Mutational analysis of a minibinder designed against Clostridium perfringens MinC

The target is the probable septum site-determining protein MinC from Clostridium perfringens.

Target sequence: MRDDRIFIKGNKLGINAIINMDKFGNFDEMLDSLVEKLSRGKKFYKGATLTVTTDLKYINERQISKLKDVLFDEILIKDCIFEERLEKQSSVFSGVYEGRTKFVRKTVRSGQCLNYAGNLIIIGDVNNGGEVRAHGNVIVLGDLKGKVFAGDNGNENAIIAAYSLEPELISISGKITISPDDFEKTGYPEVARLNENNIIVEPYLPDKYSY

Starting binder sequence: MGTLEVEELEREKGKYTDRLLLRIRDVETDDELELDVEFNYDPSGDFKEQVLNYVAELLKEFYGIDVSGWEVREIKV

Folding the sequences together gives this model.
Amino acid sequence: MRDDRIFIKGNKLGINAIINMDKFGNFDEMLDSLVEKLSRGKKFYKGATLTVTTDLKYINERQISKLKDVLFDEILIKDCIFEERLEKQSSVFSGVYEGRTKFVRKTVRSGQCLNYAGNLIIIGDVNNGGEVRAHGNVIVLGDLKGKVFAGDNGNENAIIAAYSLEPELISISGKITISPDDFEKTGYPEVARLNENNIIVEPYLPDKYSY
Amino acid sequence: MGTLEVEELEREKGKYTDRLLLRIRDVETDDELELDVEFNYDPSGDFKEQVLNYVAELLKEFYGIDVSGWEVREIKV
Repeated sequence: MRDDRIFIKGNKLGINAIINMDKFGNFDEMLDSLVEKLSRGKKFYKGATLTVTTDLKYINERQISKLKDVLFDEILIKDCIFEERLEKQSSVFSGVYEGRTKFVRKTVRSGQCLNYAGNLIIIGDVNNGGEVRAHGNVIVLGDLKGKVFAGDNGNENAIIAAYSLEPELISISGKITISPDDFEKTGYPEVARLNENNIIVEPYLPDKYSY
Repeated sequence: MGTLEVEELEREKGKYTDRLLLRIRDVETDDELELDVEFNYDPSGDFKEQVLNYVAELLKEFYGIDVSGWEVREIKV
């Protein structure tokens, strides 16, 4: 049975419980419901770290400690991480990279190759047949139509971003993806990043277009 | 050996990856898990097989559950 007050989702990053505290009369009612719901999947949650995404204004540190203790005792949940439901923002820049940043104001044309042992910000386009390589992030303030290699030294946290992401090929830390034959432009800036060894392309504001 | 039921709840086709919301259930124990997965789908291969392989790897790697040789009951794609 699906409880609209609590949603539990898993992925390679872990298990997330999304809890709307407004739907419960008190903390103990929420905790009882959470335990019941987790008990229906105990086999999958045993030994896991659970991320609890909820309205933190209703929960104090003693209740957090109680929740952790109860979930360990009843389900064998190893640990809990608490996040704010109403402030779910990408405050973590997934493209953070320590290193020097080079700014280049030009278009990378067919047959040209730009290589830098750091982050690259290209104020211009990368045309078909153009190639850009960076150890860190690559940001193109223009049309990216050529080939771009970010995190080229093995940095899995590197990102590729463009005003219009229309690549022949993109690579992050050696993982490659090629634009499909039926490629269609989105009309908004996009960011490519690694997620669990796969390149994910998403809007520059992830939640803006996910409805 | 057991039986794993896999149901697609939602699918969002992306530019380079698909996002899937799956409900998986161990039919014998009635344990359930909803998985929100994103992966680079290879269009030259069978989609259902790729999803099931991904789920099997994820269960083994992050949940400690080896479903090798389990029967898969249903998947809606």

All structures and outcomes described here come from computational prediction, and none from measurement.

Round 1 introduces L33Q in the binder's third strand, where leucine rests against target F44 and Y45. The calculation disfavors the mutation. No reliable pose is obtained, but a polar amide is presumably a poor substitute for a hydrophobic side chain beside these aromatic rings.

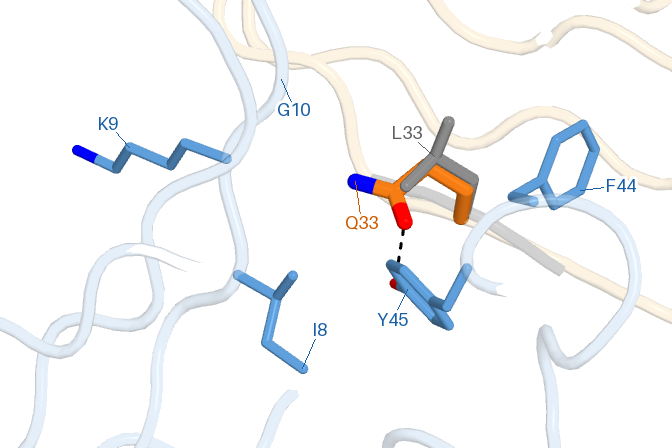
L33Q near target I8, G10, F44 and Y45, with the old binder overlaid on the new pose, the old side chain gray, the new one orange and target residues blue. In every panel, a dashed line is a polar contact in that particular model; the description keeps to bonds found in a majority of the models.

Round 2 combines L33R, F39E and N40H. Binder L33 contacts target F44 and Y45, F39 on the same strand grazes target N198, and N40 in the following loop hydrogen-bonds to target T177. The result is a predicted loss. The binder cannot be placed with confidence; replacing two hydrophobic residues with charged ones is a plausible cause, though no mutation is isolated.

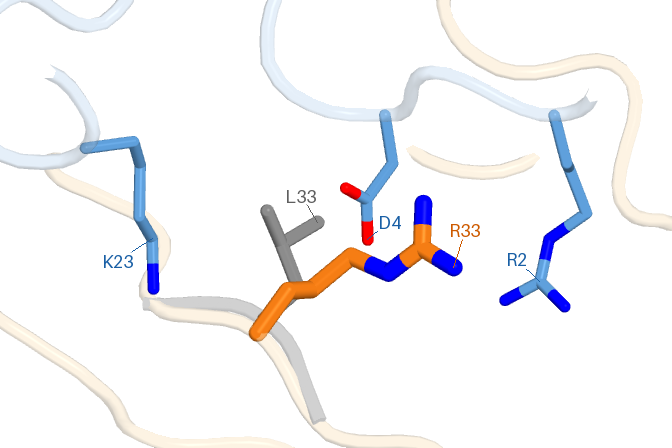
Overlay at L33R, with target R2, D4 and K23.

Round 3 tests T17V at a binder loop position that lies against target I200. The prediction is essentially unchanged, and the starting design remains the baseline. The pose shifts and valine meets target R133, while contacts gained and lost elsewhere may offset one another.

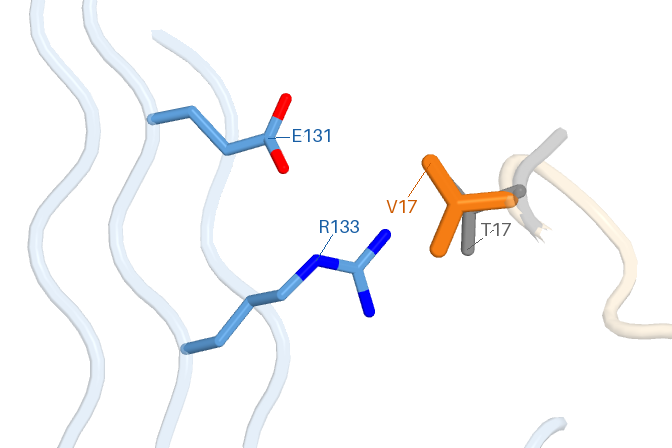
Overlay at T17V, with target E131 and R133.

Round 4 replaces the same threonine, beside target I200, with an acidic residue through T17E. The calculation shows no clear preference. Glutamate finds no stable partner, suggesting that the original contact contributes little.

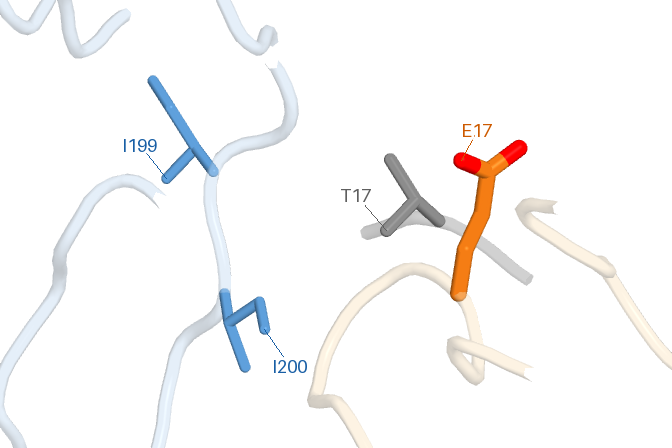
T17E with target I199 and I200.

Round 5 puts a shorter acid, T17D, in place of the threonine touching target I200. Neither a gain nor a loss is predicted. Aspartate also lacks a lasting contact, and position 17 appears tolerant of both nonpolar and acidic side chains in this baseline.

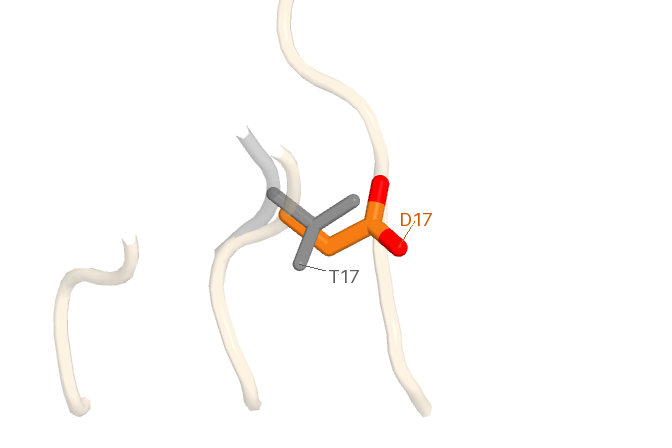
Overlay at T17D, with no target residue near enough to draw.

Round 6 makes F39T in the third strand, removing a ring that only brushes target N198. This mutation is disfavored by the calculation and yields no dependable pose. So marginal a contact does not explain the loss; the phenylalanine may instead support the binder's own fold.

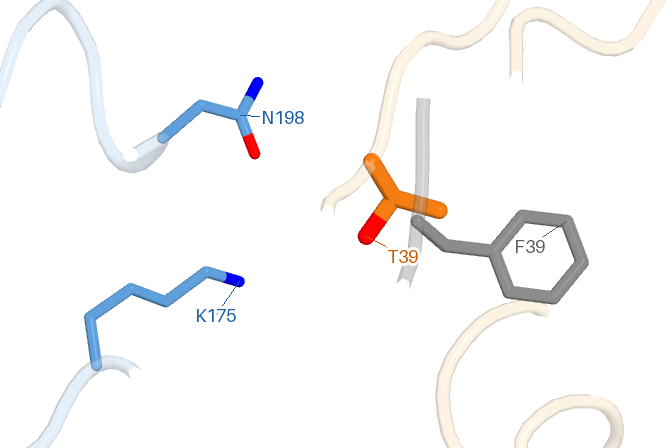
F39T with target K175 and N198.

Round 7 introduces N40K at the loop asparagine that hydrogen-bonds to target T177. A slight predicted gain makes this the new baseline. Lysine only skims target P180, while binder V37 gains a contact with target N11. The hydrogen bond seems dispensable, and the benefit may be indirect.

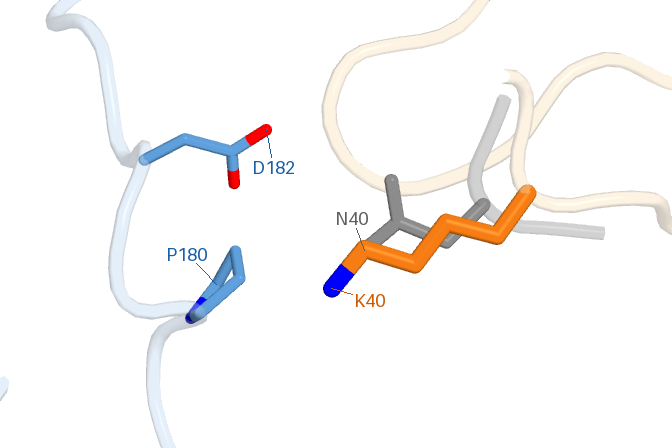
Overlay at N40K, with target P180 and D182.

Round 8 tests E38P in the third strand, where glutamate has no persistent target contact in the current baseline. The predicted effect is neutral, and the mutation is not retained. Proline lies against target N195 and E196, but binder L33 loses contact with target Y45, possibly cancelling any benefit.

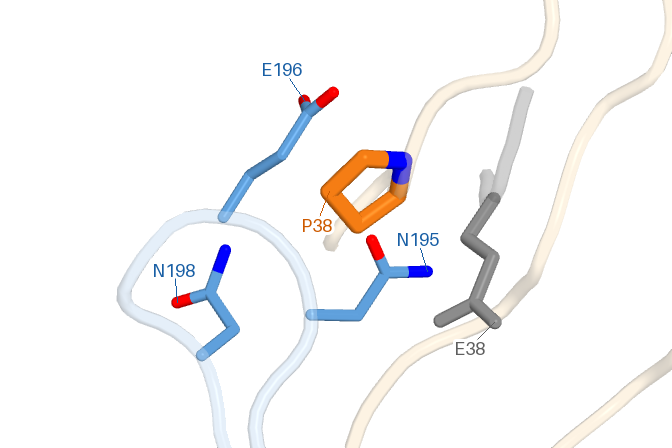
E38P with target N195, E196 and N198.

Round 9 shortens a third-strand leucine that sits against target G10, through L35V. A large predicted loss follows, with no trustworthy pose. Glycine has no side chain to offer, so the binder may need leucine's reach to meet the target backbone here.

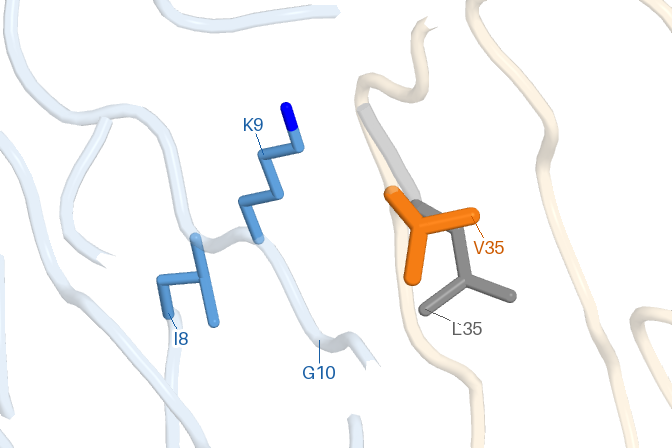
Overlay at L35V, with target I8, K9 and G10.

Round 10 makes K15R in the loop between the first two strands. On the target, the lysine hydrogen-bonds to the L165 backbone, touches F183 and T186, and forms a salt bridge with E190. The calculation slightly favors arginine, which is carried forward. It preserves both polar interactions and lies against target P180, F183 and V201, while binder Y16 gains contacts with target T177 and I199. The broad guanidinium group probably adds packing while keeping the positive charge.

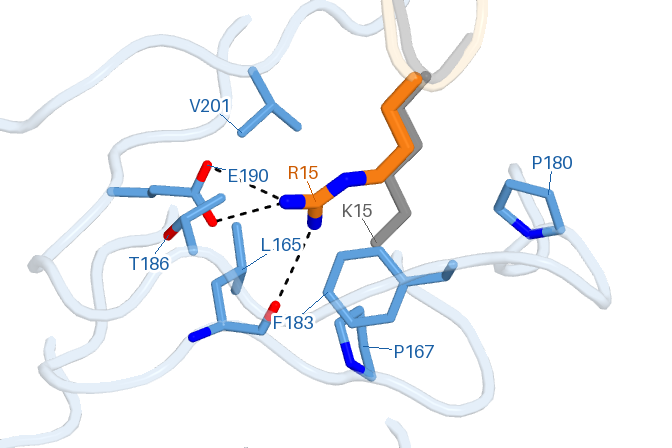
Overlay at K15R, with target L165, P180, F183, E190 and V201.

Round 11 combines R15G with D31E and E32Y in the third strand. Binder R15 engages the target patch around L165, F183 and E190; D31 contacts target G41 through F44; and E32 pairs backbone to backbone with target R40. The set is disfavored by the calculation. E31 and Y32 keep the hydrogen bonds to the target backbone, whereas G15 makes no stable contact and neighboring Y16 loses packing. Release of this loop is the likeliest explanation, although the three effects cannot be separated.

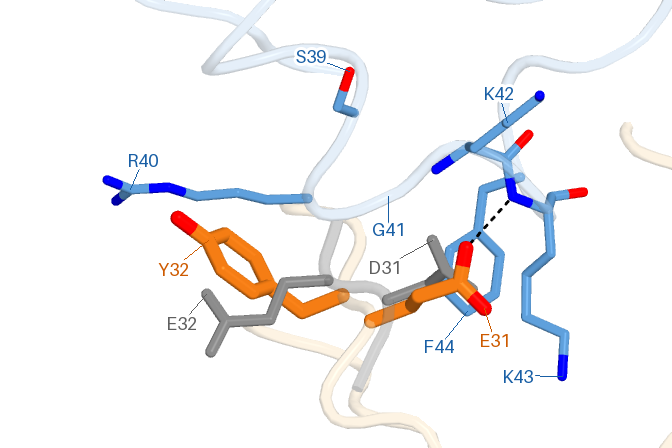
Overlay at D31E and E32Y, with target S39 through F44.

Round 12 pairs F62Q and Y63F in the binder's helix. F62 leans on target K12, while Y63 touches target I15 and hydrogen-bonds to the backbone of target N11. The pair gives a predicted gain and joins the baseline. Q62 stays against target K12 and adds a hydrogen bond to its backbone, and F63 contacts target I15 and F44. An amide seems suited to the available backbone and a plain ring to the hydrophobic patch, but either mutation could account for the gain.

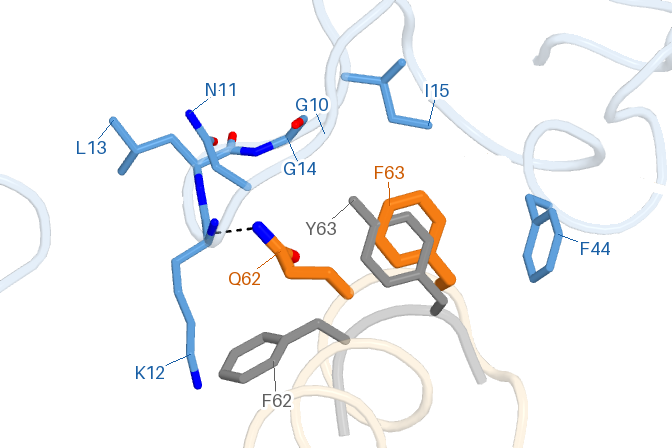
F62Q and Y63F with target N11, K12, I15 and F44.

Round 13 applies K13N to a first-strand lysine that forms a salt bridge with target D182. The calculation returns a loss. Asparagine instead touches target P203, and binder R15 and Y16 give up some packing, suggesting that the charge pair helps position the adjoining loop.

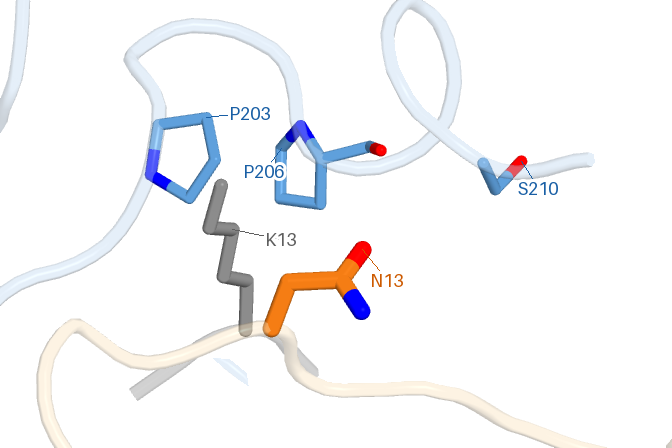
Overlay at K13N, with target P203, P206 and S210.

Round 14 combines R15P and D31E, altering the arginine paired with target E190 and the aspartate that hydrogen-bonds to the backbone of target K42 and K43. Together they produce a predicted loss. The pose shifts, bringing proline to target F93 and Y211, while E31 keeps its hydrogen bonds but packs less extensively. Proline lacks arginine's charge and hydrogen-bond donors and may redirect the loop, though D31E could also contribute.

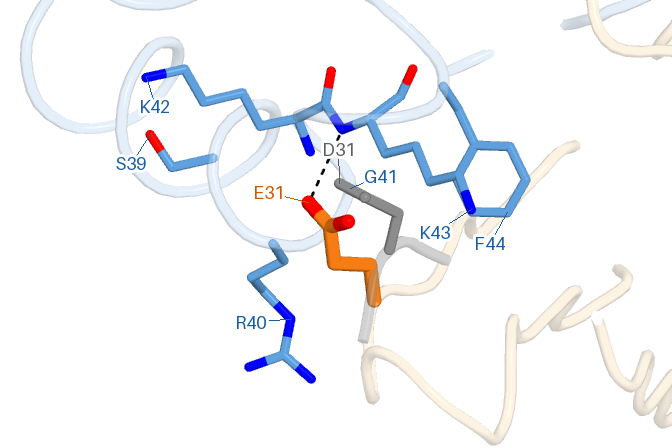
D31E with target S39 through F44.

Round 15 introduces T17V, L33M and K76E. T17 now touches target N198, L33 rests on target F44 and Y45, and K76, near the binder's C terminus, has no regular partner. The calculation favors the combination, and all three are kept. V17 and M33 retain the same partners, and E76 remains unengaged. Elsewhere, binder L4 reaches target F44 and binder E10 pairs with target R2. Flexible methionine may fit the aromatic patch better, but its effect is not isolated, and T17V alone is neutral in an earlier baseline.

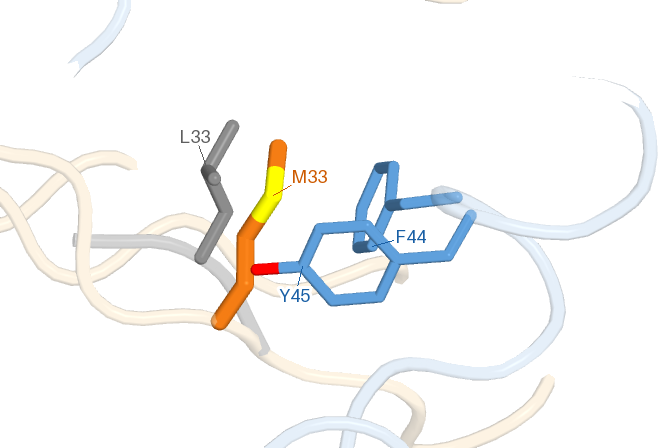
L33M with target F44 and Y45.

Round 16 couples R15P with A56V. The arginine contacts target L165, P180, F183, E190 and V201, whereas the helix alanine has no consistent target contact. The predicted loss is large. In a shifted pose, binder residues 15 to 17 gather on target Y211, the salt bridges to target R2 and D182 from binder E10 and K13 disappear, and V56 gains no partner. This again suggests a need for the basic loop residue, although valine, a weaker helix former than alanine, may add to the cost.

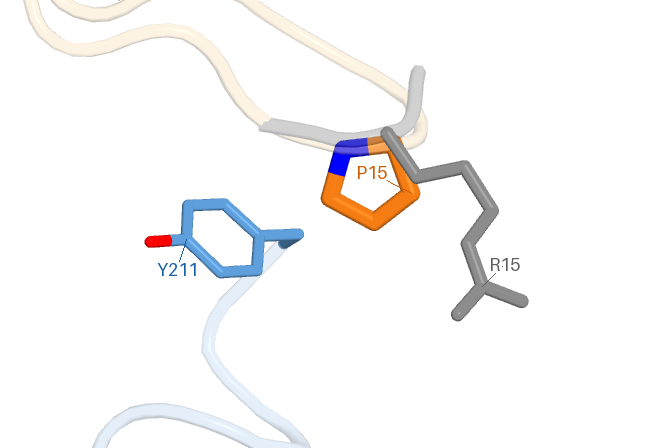
Overlay at R15P, with target Y211.

Round 17 trims a binder loop residue that contacts target F44, through I65V. The smaller side chain is disfavored by the calculation. Valine still touches target F44 and also K43, so its own contacts do not explain the result. Binder L4 and E10 lose their respective contacts with target F44 and R2, which points to an indirect effect.

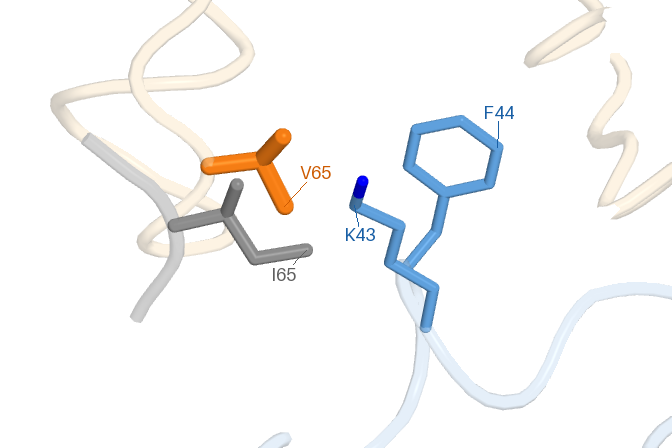
I65V with target K43 and F44.

Round 18 tests Y16V at the loop tyrosine that spreads over target I170, T177, I199 and V201. The outcome is probably a predicted loss, though with some uncertainty. Valine holds no stable contact, and binder K13 and R15 lose their salt bridges. The large ring may both cover this mostly hydrophobic surface and steady its neighbors.

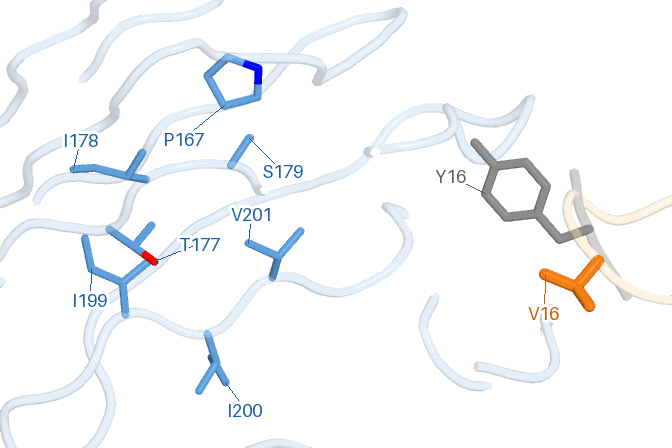
Y16V with target P167, T177, I199 and V201.

Round 19 restores three starting residues with R15K, V17T and M33L. In the baseline, R15 engages the target patch around E190, V17 touches target N198, and M33 meets target F44 and Y45. The calculation strongly disfavors the reversion. K15 keeps the polar interactions and L33 the aromatic partners, but T17 disengages, the pose shifts, and binder L4 and E10 lose their contacts with target F44 and R2. The baseline residues may therefore matter collectively for how the binder sits.

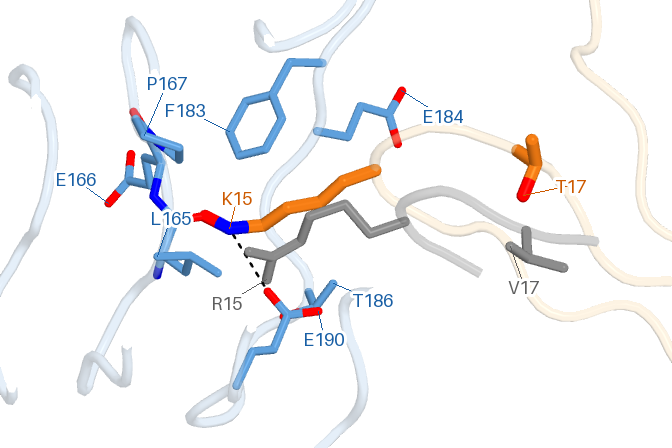
Overlay at R15K and V17T, with target L165, F183, T186 and E190.

The best design overall is that of round 15, which carries K15R, T17V, L33M, N40K, F62Q, Y63F and K76E. It represents a large predicted gain over the start, and its interface is modelled with moderate confidence.

Final binder sequence: MGTLEVEELEREKGRYVDRLLLRIRDVETDDEMELDVEFKYDPSGDFKEQVLNYVAELLKEQFGIDVSGWEVREIEV

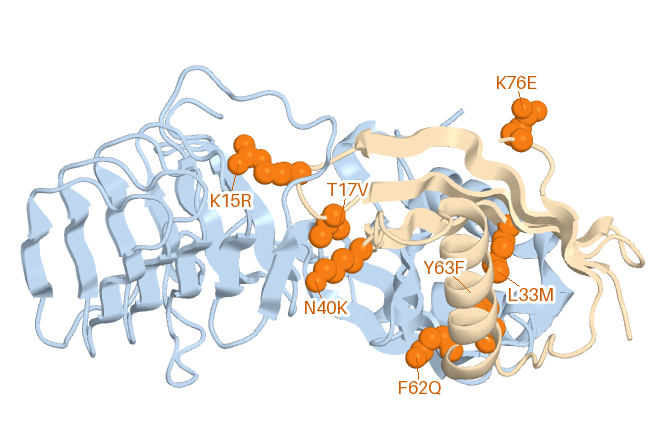
The final complex, with the target pale blue, the binder pale orange and side chains that differ from the start as orange spheres.

The predictions favor a binder that covers target F44 and Y45 with hydrophobic side chains, here M33, F63 and I65, supported by L4, I24 and L59. Nearby, they favor leucine over valine at binder position 35, against target G10, and the preferred design hydrogen-bonds to the target backbone through D31, E32, D36 and Q62. The support for M33, Q62 and F63 comes only from combined mutations.

On the target patch around E190, the predictions favor a long basic side chain at binder position 15, with arginine slightly ahead of lysine, together with lysine at 13 facing target D182 and probably a large aromatic residue at 16. Binder positions 17 and 38 tolerate the single substitutions tried, and lysine is slightly preferred at 40. The calculations argue against polar residues at 33, shortening 35 or 65, threonine at 39, removing the charge at 13, and combinations that put glycine or proline at 15.